The target is a response regulator receiver protein from Chthoniobacter: MSAAESPSNSIPGRLVEILLVDDDAGDVYLAREAFEDCHLRNQLHVAKDGEQAMAFLHRTGAFADAPRPDLILLDLNMPRMGGHEVLSELKSDPNLSDIPIVIVTGNDSEGEILKAYNLSVDCYIAKPIDVTKLMIAVCSIPHFQVAVVTTAPAI

The binder, a small designed protein, starts as: EEEREERRRELLELFLEWWRRLLESSPGETPVYFYFFFEFFEPYREINSNDRIFNEENEEIVELMRELLREIKERSKKGKRRVEFIIVKPEDQ

This is the structural model for those sequences.
Amino acid sequence: MSAAESPSNSIPGRLVEILLVDDDAGDVYLAREAFEDCHLRNQLHVAKDGEQAMAFLHRTGAFADAPRPDLILLDLNMPRMGGHEVLSELKSDPNLSDIPIVIVTGNDSEGEILKAYNLSVDCYIAKPIDVTKLMIAVCSIPHFQVAVVTTAPAI
Amino acid sequence: EEEREERRRELLELFLEWWRRLLESSPGETPVYFYFFFEFFEPYREINSNDRIFNEENEEIVELMRELLREIKERSKKGKRRVEFIIVKPEDQ
């Protein structure tokens, strides 16, 4: 293998907007900590329940200026408007149905059970979110890439 | 299995040596972006019918990625660089 690939001063596209739908503040804290620990620059947007998720996706109310997510991390185990309802809405709306979905599960055993339902999602990741596994999974999503950025410290 | 592990080590060492040389030649006054992960995961590609090329449940791939990330961070500290990873996609048409 040659060392032909050179550094670039430009990002090869745009940063993926990631929406986490999860009602548990502890799990959200751990997800943000996982992003920070892996030095993943992407902003993690959070919706605390299904109602908030749909407001974010439709850009209504407090979320009028929200970006369209490129990737959704969805916890199916939410009270009231649960994750299955959000998933159903995402898949039934032609403006949203092309957004890749990663199901976030309470553990690996739950993930294996959920796979049997064939939910038409891109993958399943157990909590706490393993950002290394997330990065590997997104490399298989069409048009998604992972890149490395190094920056000199500001003086 | 041992052959795949040995190839993994060889690819990792080649990348890390290239990365070391890059950091030495670019001493950190500007951001430096690098795009490469697909090439290092090609030996671990799983051919299947569901459009999934990589399996994030494959512990070998996960551990390779973790080791790569750790080495990048450690080598970048020597050059006083901040290392970040980004997930990107092409701009919409």

Everything below, structures and outcomes alike, is computed rather than measured: these are predictions of binding that rest on a model's own judgment of the interface.

## Variant 1: E57L + K89I

The first template is the starting design. Its Glu57, in a loop, only grazes target Lys115 and Tyr124. Lys89, on the binder's strand, pairs with Asp70 and packs on Arg14, Val16 and Phe144, while its backbone bonds with Arg14's. E57L + K89I may render the binder about as potent as the template, which stays in place. Leu57 now packs on Lys133. Ile89 keeps the backbone bond and the packing but loses the salt bridge. Moving a positive charge away from Arg14 may offset that loss.

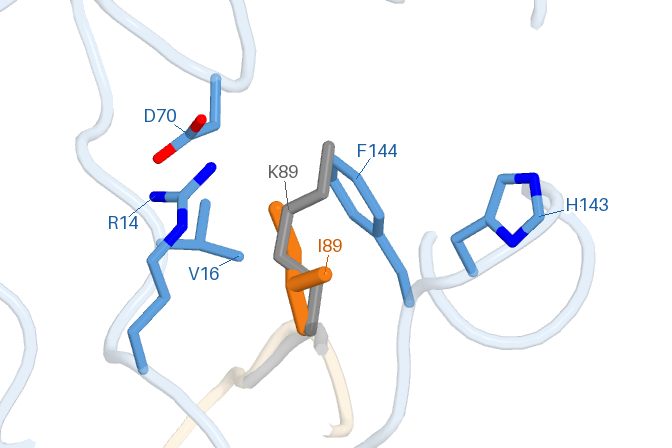
Close-up of K89I with target residues Arg14, Val16, Asp70, His143 and Phe144; the old side chain is gray, the new one orange and the target blue. In every panel, a dashed line is a polar contact in that particular model; the text goes by what most predictions agree on, which may be fewer bonds.

## Variant 2: Y35E + F36I + E57D

Tyr35 packs on target Pro12 and Ala147, and its neighbor Phe36 on Val148. Glu57 is again the loop residue grazing Lys115 and Tyr124. This variant probably binds as strongly as the template, so nothing is carried forward. Glu35 now hydrogen-bonds to Gln145, Ile36 gains a backbone pairing with Val146, and Asp57 forms a salt bridge with Lys115, though close to the like-charged Glu112. Polar contacts seem able to stand in for the lost aromatic packing here.

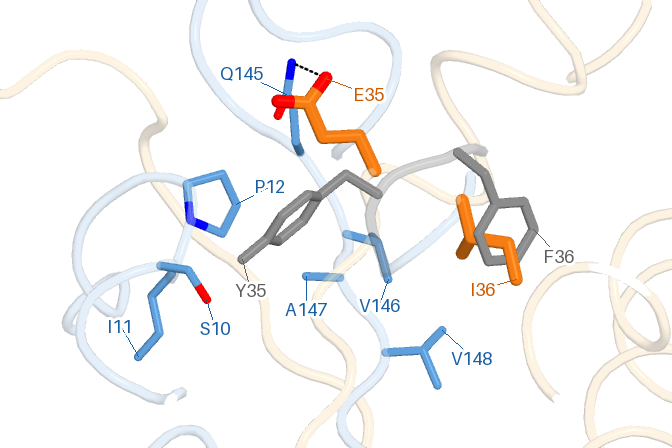
Close-up of Y35E and F36I, with target residues from Ser10 to Pro12 and from Gln145 to Val148.

## Variant 3: I87Y + V88T

These two neighbors sit mid-strand. Ile87 packs on target Val16, Leu40, Asn42 and Val138, and its backbone bonds to Val16 and Asn42. Val88 packs on Arg14 and Gln145 and pairs with Gln145 through its backbone. Relative to the template, I87Y + V88T is predicted to weaken the association severely, and the template stands. The model settles on no binding pose, so there are no new contacts to read. A bulky tyrosine may not suit the space that isoleucine fills, but the pair was tested together.

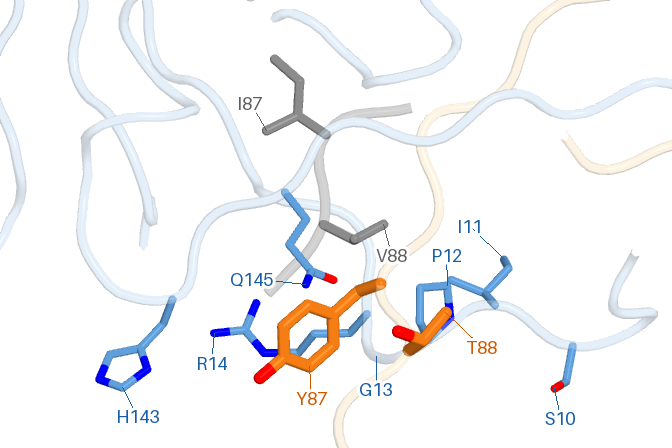
Close-up of I87Y and V88T, laid onto the earlier design's pose, with target residues Ser10 to Arg14, His143 and Gln145.

## Variant 4: E56I + I87N

Glu56, in a loop, packs on target Cys123, Lys133 and Ile136. Ile87 is the same strand residue, set among Val16, Leu40, Asn42 and Val138. The prediction for E56I + I87N against the target is a large regression from the template, which is kept. Again no reliable pose emerges. A polar asparagine is likely a poor match for the nonpolar side chains around position 87, though E56I could share the blame.

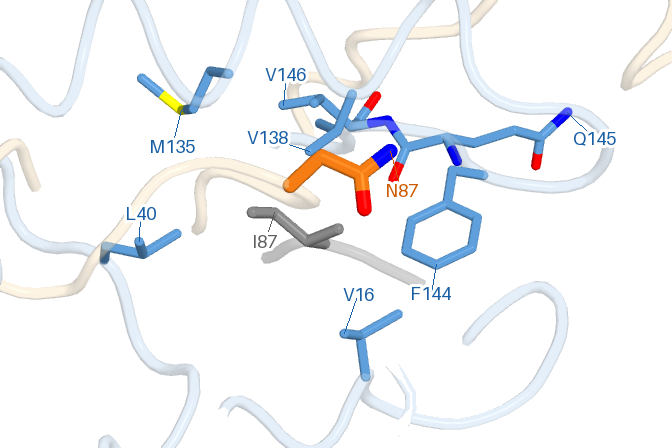
Close-up of I87N, laid onto the earlier design's pose, with target residues Val16, Leu40, Met135, Val138 and Phe144 to Val146.

## Variant 5: L23V + V32D + P90I

Leu23, on the first helix, grazes target Thr150. Val32 pairs with Thr150 through its backbone, and Pro90, just past the strand, packs on His143. Taken together, L23V + V32D + P90I is probably a neutral change, and the template remains. Asp32 keeps the backbone pairing, which may be why the new charge costs little. Ile90 packs on Pro12 and Gln145 and adds a backbone pairing with His143, while Trp19 lets go of Val148 and Thr150 as the pose shifts.

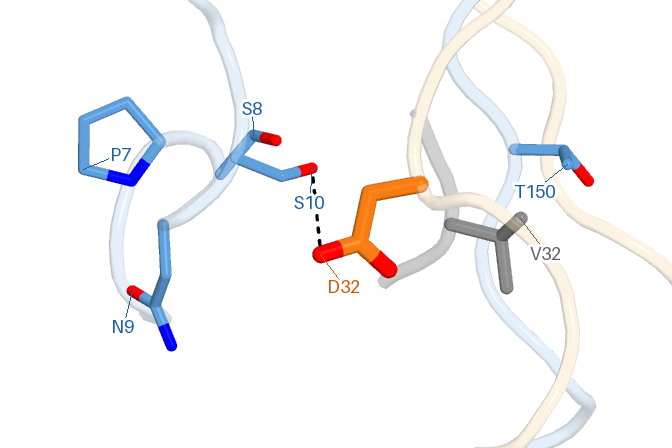
Close-up of V32D with target residues Pro7 to Ser10 and Thr150.

## Variant 6: Y35N + F36D + R52P + V88L

Tyr35 packs on target Pro12 and Ala147, Phe36 on Val148, and Val88 on Arg14 and Gln145. Arg52, in a loop, packs on Cys123 and hydrogen-bonds to the backbone of Asp122. With these four mutations applied, contact with the target should strengthen, and the variant becomes the new template. Asn35 now bonds to the backbone of Phe144 and Val146. Leu88 keeps its backbone pairing and reaches Ile11, Leu15 and Ala147, as a longer nonpolar side chain plausibly could. Asp36 has no steady contact and Pro52 very little. The gain can't be assigned to any one mutation.

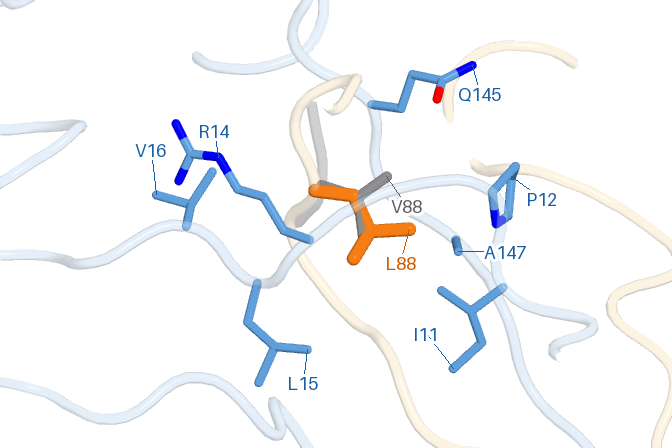
Close-up of V88L with target residues Ile11, Pro12, Arg14 to Val16, Gln145 and Ala147.

## Variant 7: I86F + I87T

In the new template, Ile86 packs on target Leu15, Arg41 and Val149 and pairs with Ala147 through its backbone. Ile87 still packs on Val16, Leu40, Asn42 and Val138. I86F + I87T may render the binder far less potent than the template, which is retained. The model finds no dependable pose. Threonine is smaller and more polar than isoleucine, which probably suits this nonpolar site poorly, but I86F was changed at the same time.

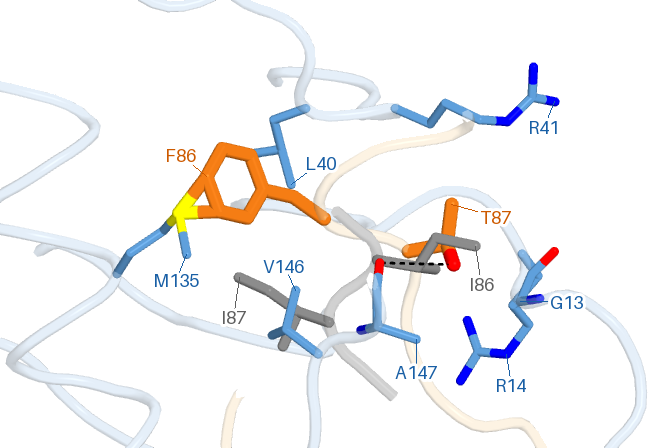
Close-up of I86F and I87T with target residues Gly13, Arg14, Leu40, Arg41, Met135, Val146 and Ala147.

## Variant 8: E29M + F34L + F85I

Glu29, in a loop, grazes target Val148 to Thr150. Phe34 packs on Met135, Ile136, Cys139 and Val146. Phe85, on the strand, packs on Met135, Val146 and Val148, and its backbone pairs with His39 and Arg41. The variant probably binds about as strongly as the template, which is unchanged. Leu34 packs on Val146 and Val148, Ile85 on Leu40 and Met135, and both keep their backbone pairings. One nonpolar side chain replacing another may explain the small effect.

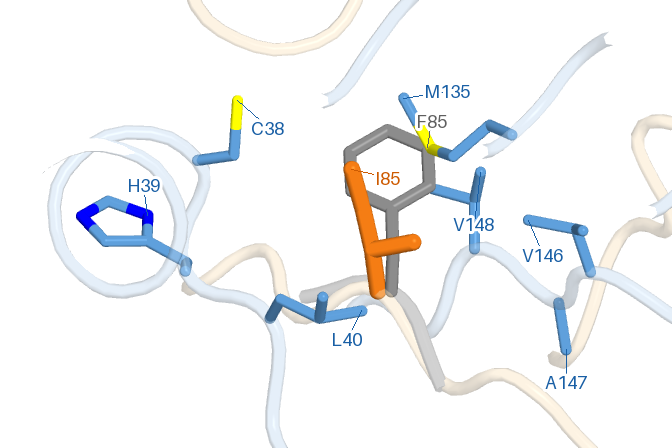
Close-up of F85I with target residues Cys38 to Leu40, Met135 and Val146 to Val148.

## Variant 9: L22M + F54M + L69F + I87A

Leu22 packs on target Val148 and Thr150, Phe54 on Ile125 and Lys133, and Leu69 on Thr132. Ile87 holds its usual place on the strand. Relative to the template, the four mutations are predicted to weaken the association greatly, and none is kept. Met22 and Met54 lose steady contact, while Phe69 adds Met135. Ala87 retains only its packing on Val16. The small alanine likely leaves space unfilled, though the other losses may matter too.

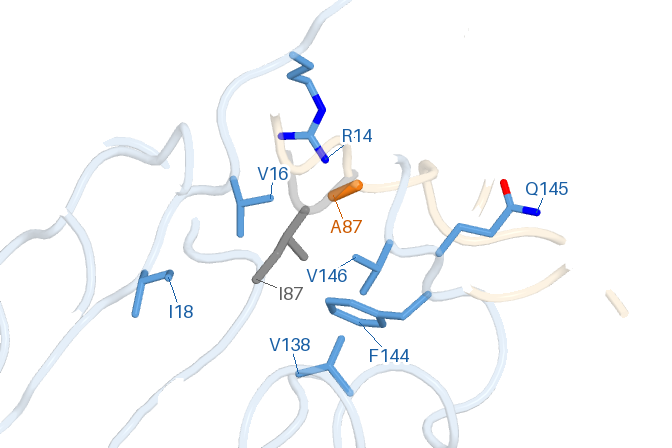
Close-up of I87A with target residues Arg14, Val16, Ile18, Val138 and Phe144 to Val146.

## Variant 10: R81F + R82E

Arg81 grazes target Thr150, Thr151 and Pro153 just before the strand begins. Arg82, the strand's first residue, pairs with Thr151 through its backbone. The prediction for R81F + R82E against the target is an improvement, and both mutations enter the template. Phe81 packs on Thr150, while Glu82 keeps the backbone pairing. The firmer contact from Phe81 may help, but the two changes were not separated.

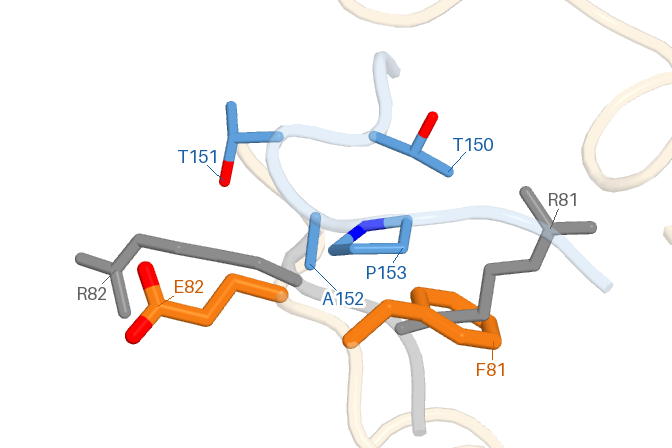
Close-up of R81F and R82E with target residues Thr150 to Pro153.

## Variant 11: I53V + V62A + R66I + L69V

Ile53 packs on target Ile136, Val62 on Lys133, and Leu69 on Thr132 and Met135. Arg66 forms a salt bridge with Asp130 and packs on Thr132. The combination is probably a worse binder, and the template stays. Val53 moves to Ser140, Ala62 to Ile136 and Val69 to Val148. Ile66 packs on Val131 and Thr132 but cannot pair with Asp130's charge, one likely cost among several possible ones.

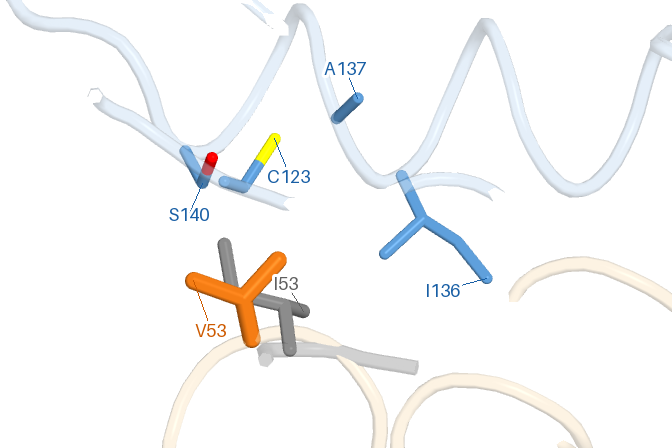
Close-up of I53V with target residues Cys123, Ile136, Ala137 and Ser140.

## Variant 12: E56N + V83I + F85D

Glu56 has no steady contact in this template, and Val83 only brushes target His39, Val148 and Val149. Phe85 packs on Cys38, Leu40, Met135, Val146 and Val148. When these mutations are applied, contact with the target should weaken drastically, so the template holds. No trustworthy pose is produced. A charged aspartate is probably ill-suited to Phe85's largely nonpolar surroundings, where isoleucine was tolerated earlier.

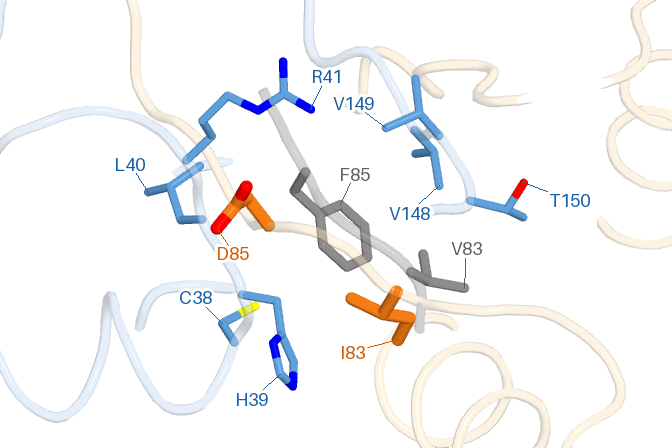
Close-up of V83I and F85D, laid onto the earlier design's pose, with target residues Cys38 to Arg41 and Val148 to Thr150.

## Variant 13: G28P + N35S

Gly28, in a loop, grazes target Pro7, Ser10 and Thr150. Asn35 packs on Cys139 and Gln145, and its side chain bonds to the backbone of Phe144 and Val146. G28P + N35S may render the binder less potent than the template, which is kept. Pro28 still grazes Thr150, but Ser35 makes no steady contact. Serine's shorter side chain may not reach what asparagine did, although G28P is not ruled out as a cause.

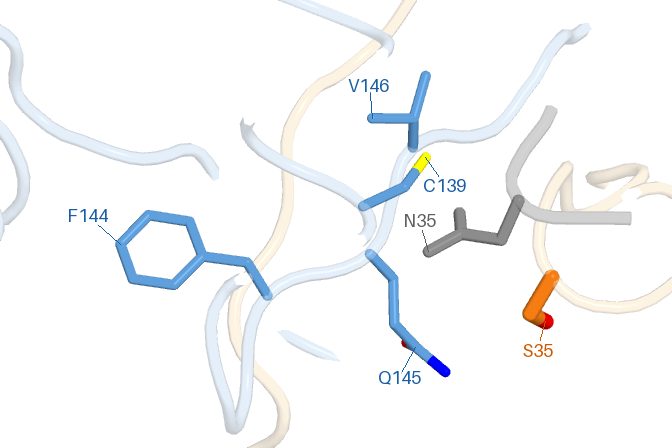
Close-up of N35S with target residues Cys139 and Phe144 to Val146.

## Variant 14: T30M + V32S + L88W

Thr30 has no steady contact. Val32 pairs with target Val148 through its backbone, and Leu88 packs on Ile11, Arg14 and Leu15. This variant probably binds far less strongly, leaving the template as it was. Met30 and Ser32 make only fleeting contacts. Trp88 keeps its backbone pairing with Gln145 but packs on Pro12, Gly13 and Gln145 instead. Tryptophan's bulk may disturb the fit, since Asn35 and Phe85 also lose contacts.

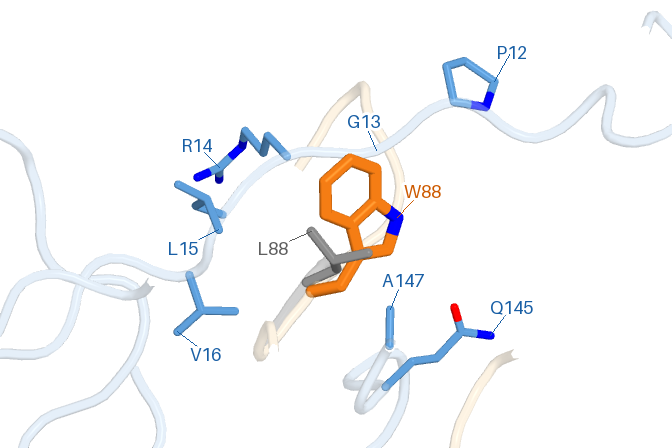
Close-up of L88W with target residues Pro12 to Val16, Gln145 and Ala147.

## Variant 15: E29L + T30W

Both residues sit in the loop after the first helix. Glu29 grazes target Ser10, and Thr30 touches nothing steadily. Relative to the template, E29L + T30W is predicted to weaken the association greatly, and neither is adopted. Leu29 grazes Thr150, and Trp30 grazes Pro7 and Asn9. Two larger nonpolar side chains gain little here, while Phe85 loses Cys38 and Val146. The contacts don't fully explain so large a drop.

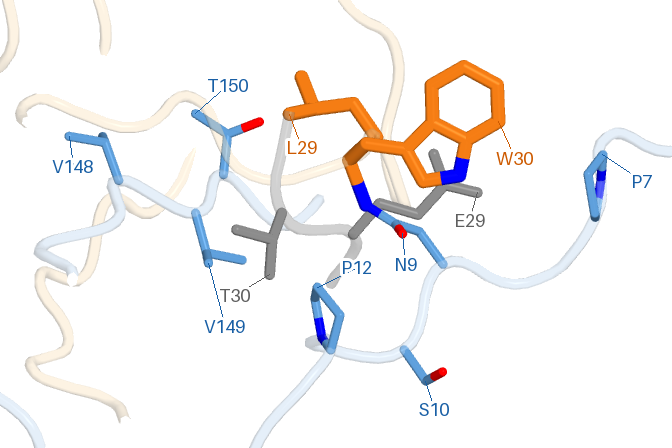
Close-up of E29L and T30W with target residues Pro7, Asn9, Ser10, Pro12 and Val148 to Thr150.

## Variant 16: D51V + F54R + L69S

Asp51 makes no steady contact. Phe54 packs on target Lys133 and Ala137, and Leu69 on Thr132 and Met135. The prediction for D51V + F54R + L69S is a regression from the template, which stays. Val51 still touches nothing steadily, and Ser69 barely meets Thr132. Arg54 gains a salt bridge with Asp108, but that apparently doesn't make up for the nonpolar packing lost at positions 54 and 69.

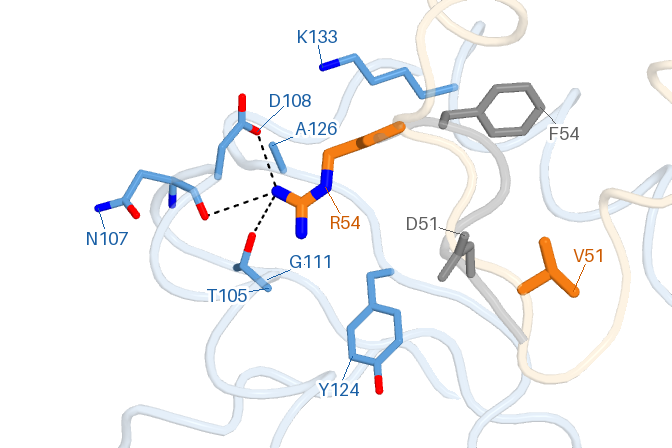
Close-up of D51V and F54R with target residues Thr105, Asn107, Asp108, Gly111, Tyr124, Ala126 and Lys133.

## Variant 17: D51R + F54V + P90R

Asp51 again starts without steady contact, Phe54 packs on target Lys133 and Ala137, and Pro90 packs on His143. D51R + F54V + P90R is probably a better binder, and all three mutations join the template. Arg51 packs on Lys115. Val54 packs on Lys133 and Ile136 and gains a backbone pairing with Tyr124. Arg90 packs on Gln145 and pairs with His143 through its backbone. Nearby, Glu91 forms a salt bridge with Arg14. These added contacts may act together, and no single one can be credited.

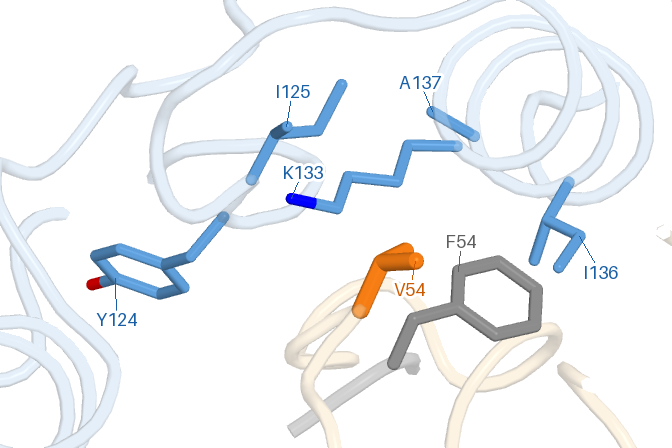
Close-up of F54V with target residues Tyr124, Ile125, Lys133, Ile136 and Ala137.

## The final design

That last variant is the overall best, predicted to be a far stronger binder than the starting design: EEEREERRRELLELFLEWWRRLLESSPGETPVYFNDFFEFFEPYREINSNRPIVNEENEEIVELMRELLREIKERSKKGKFEVEFIILKREDQ

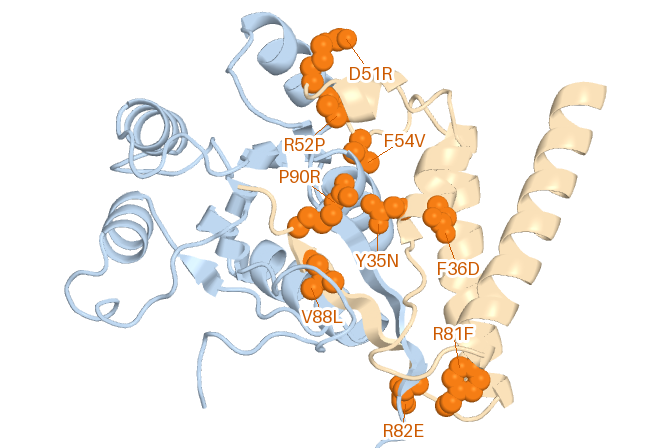
The whole final complex, with the target pale blue, the binder pale orange, and side chains that differ from the start shown as orange spheres.

## What this target wants from a binder

The predictions favor a binder strand, residues 82 to 89, that pairs by backbone with the target and carries nonpolar side chains. Ile87 looks most demanding: tyrosine, asparagine, threonine and alanine all came with large predicted losses, though always alongside other mutations. Position 85 accepts phenylalanine or isoleucine, while aspartate appeared in a failed combination. At 88, leucine arrived with a gain, and threonine and tryptophan with large losses.

Around the strand, needs vary. Asparagine at 35 suits the polar backbone it meets, and serine looks weaker. Position 54 seems to favor compact nonpolar valine over methionine or arginine, and leucine at 69 looks safer than phenylalanine, valine or serine. Arg66 is worth keeping opposite Asp130. Phenylalanine at 81 and arginine at 90 both came with gains.

What to avoid, on these predictions, is polarity or poorly fitting bulk in the middle of the strand, and large nonpolar side chains at position 30. Most of these lessons come from combined mutations, so each is a lead to test alone.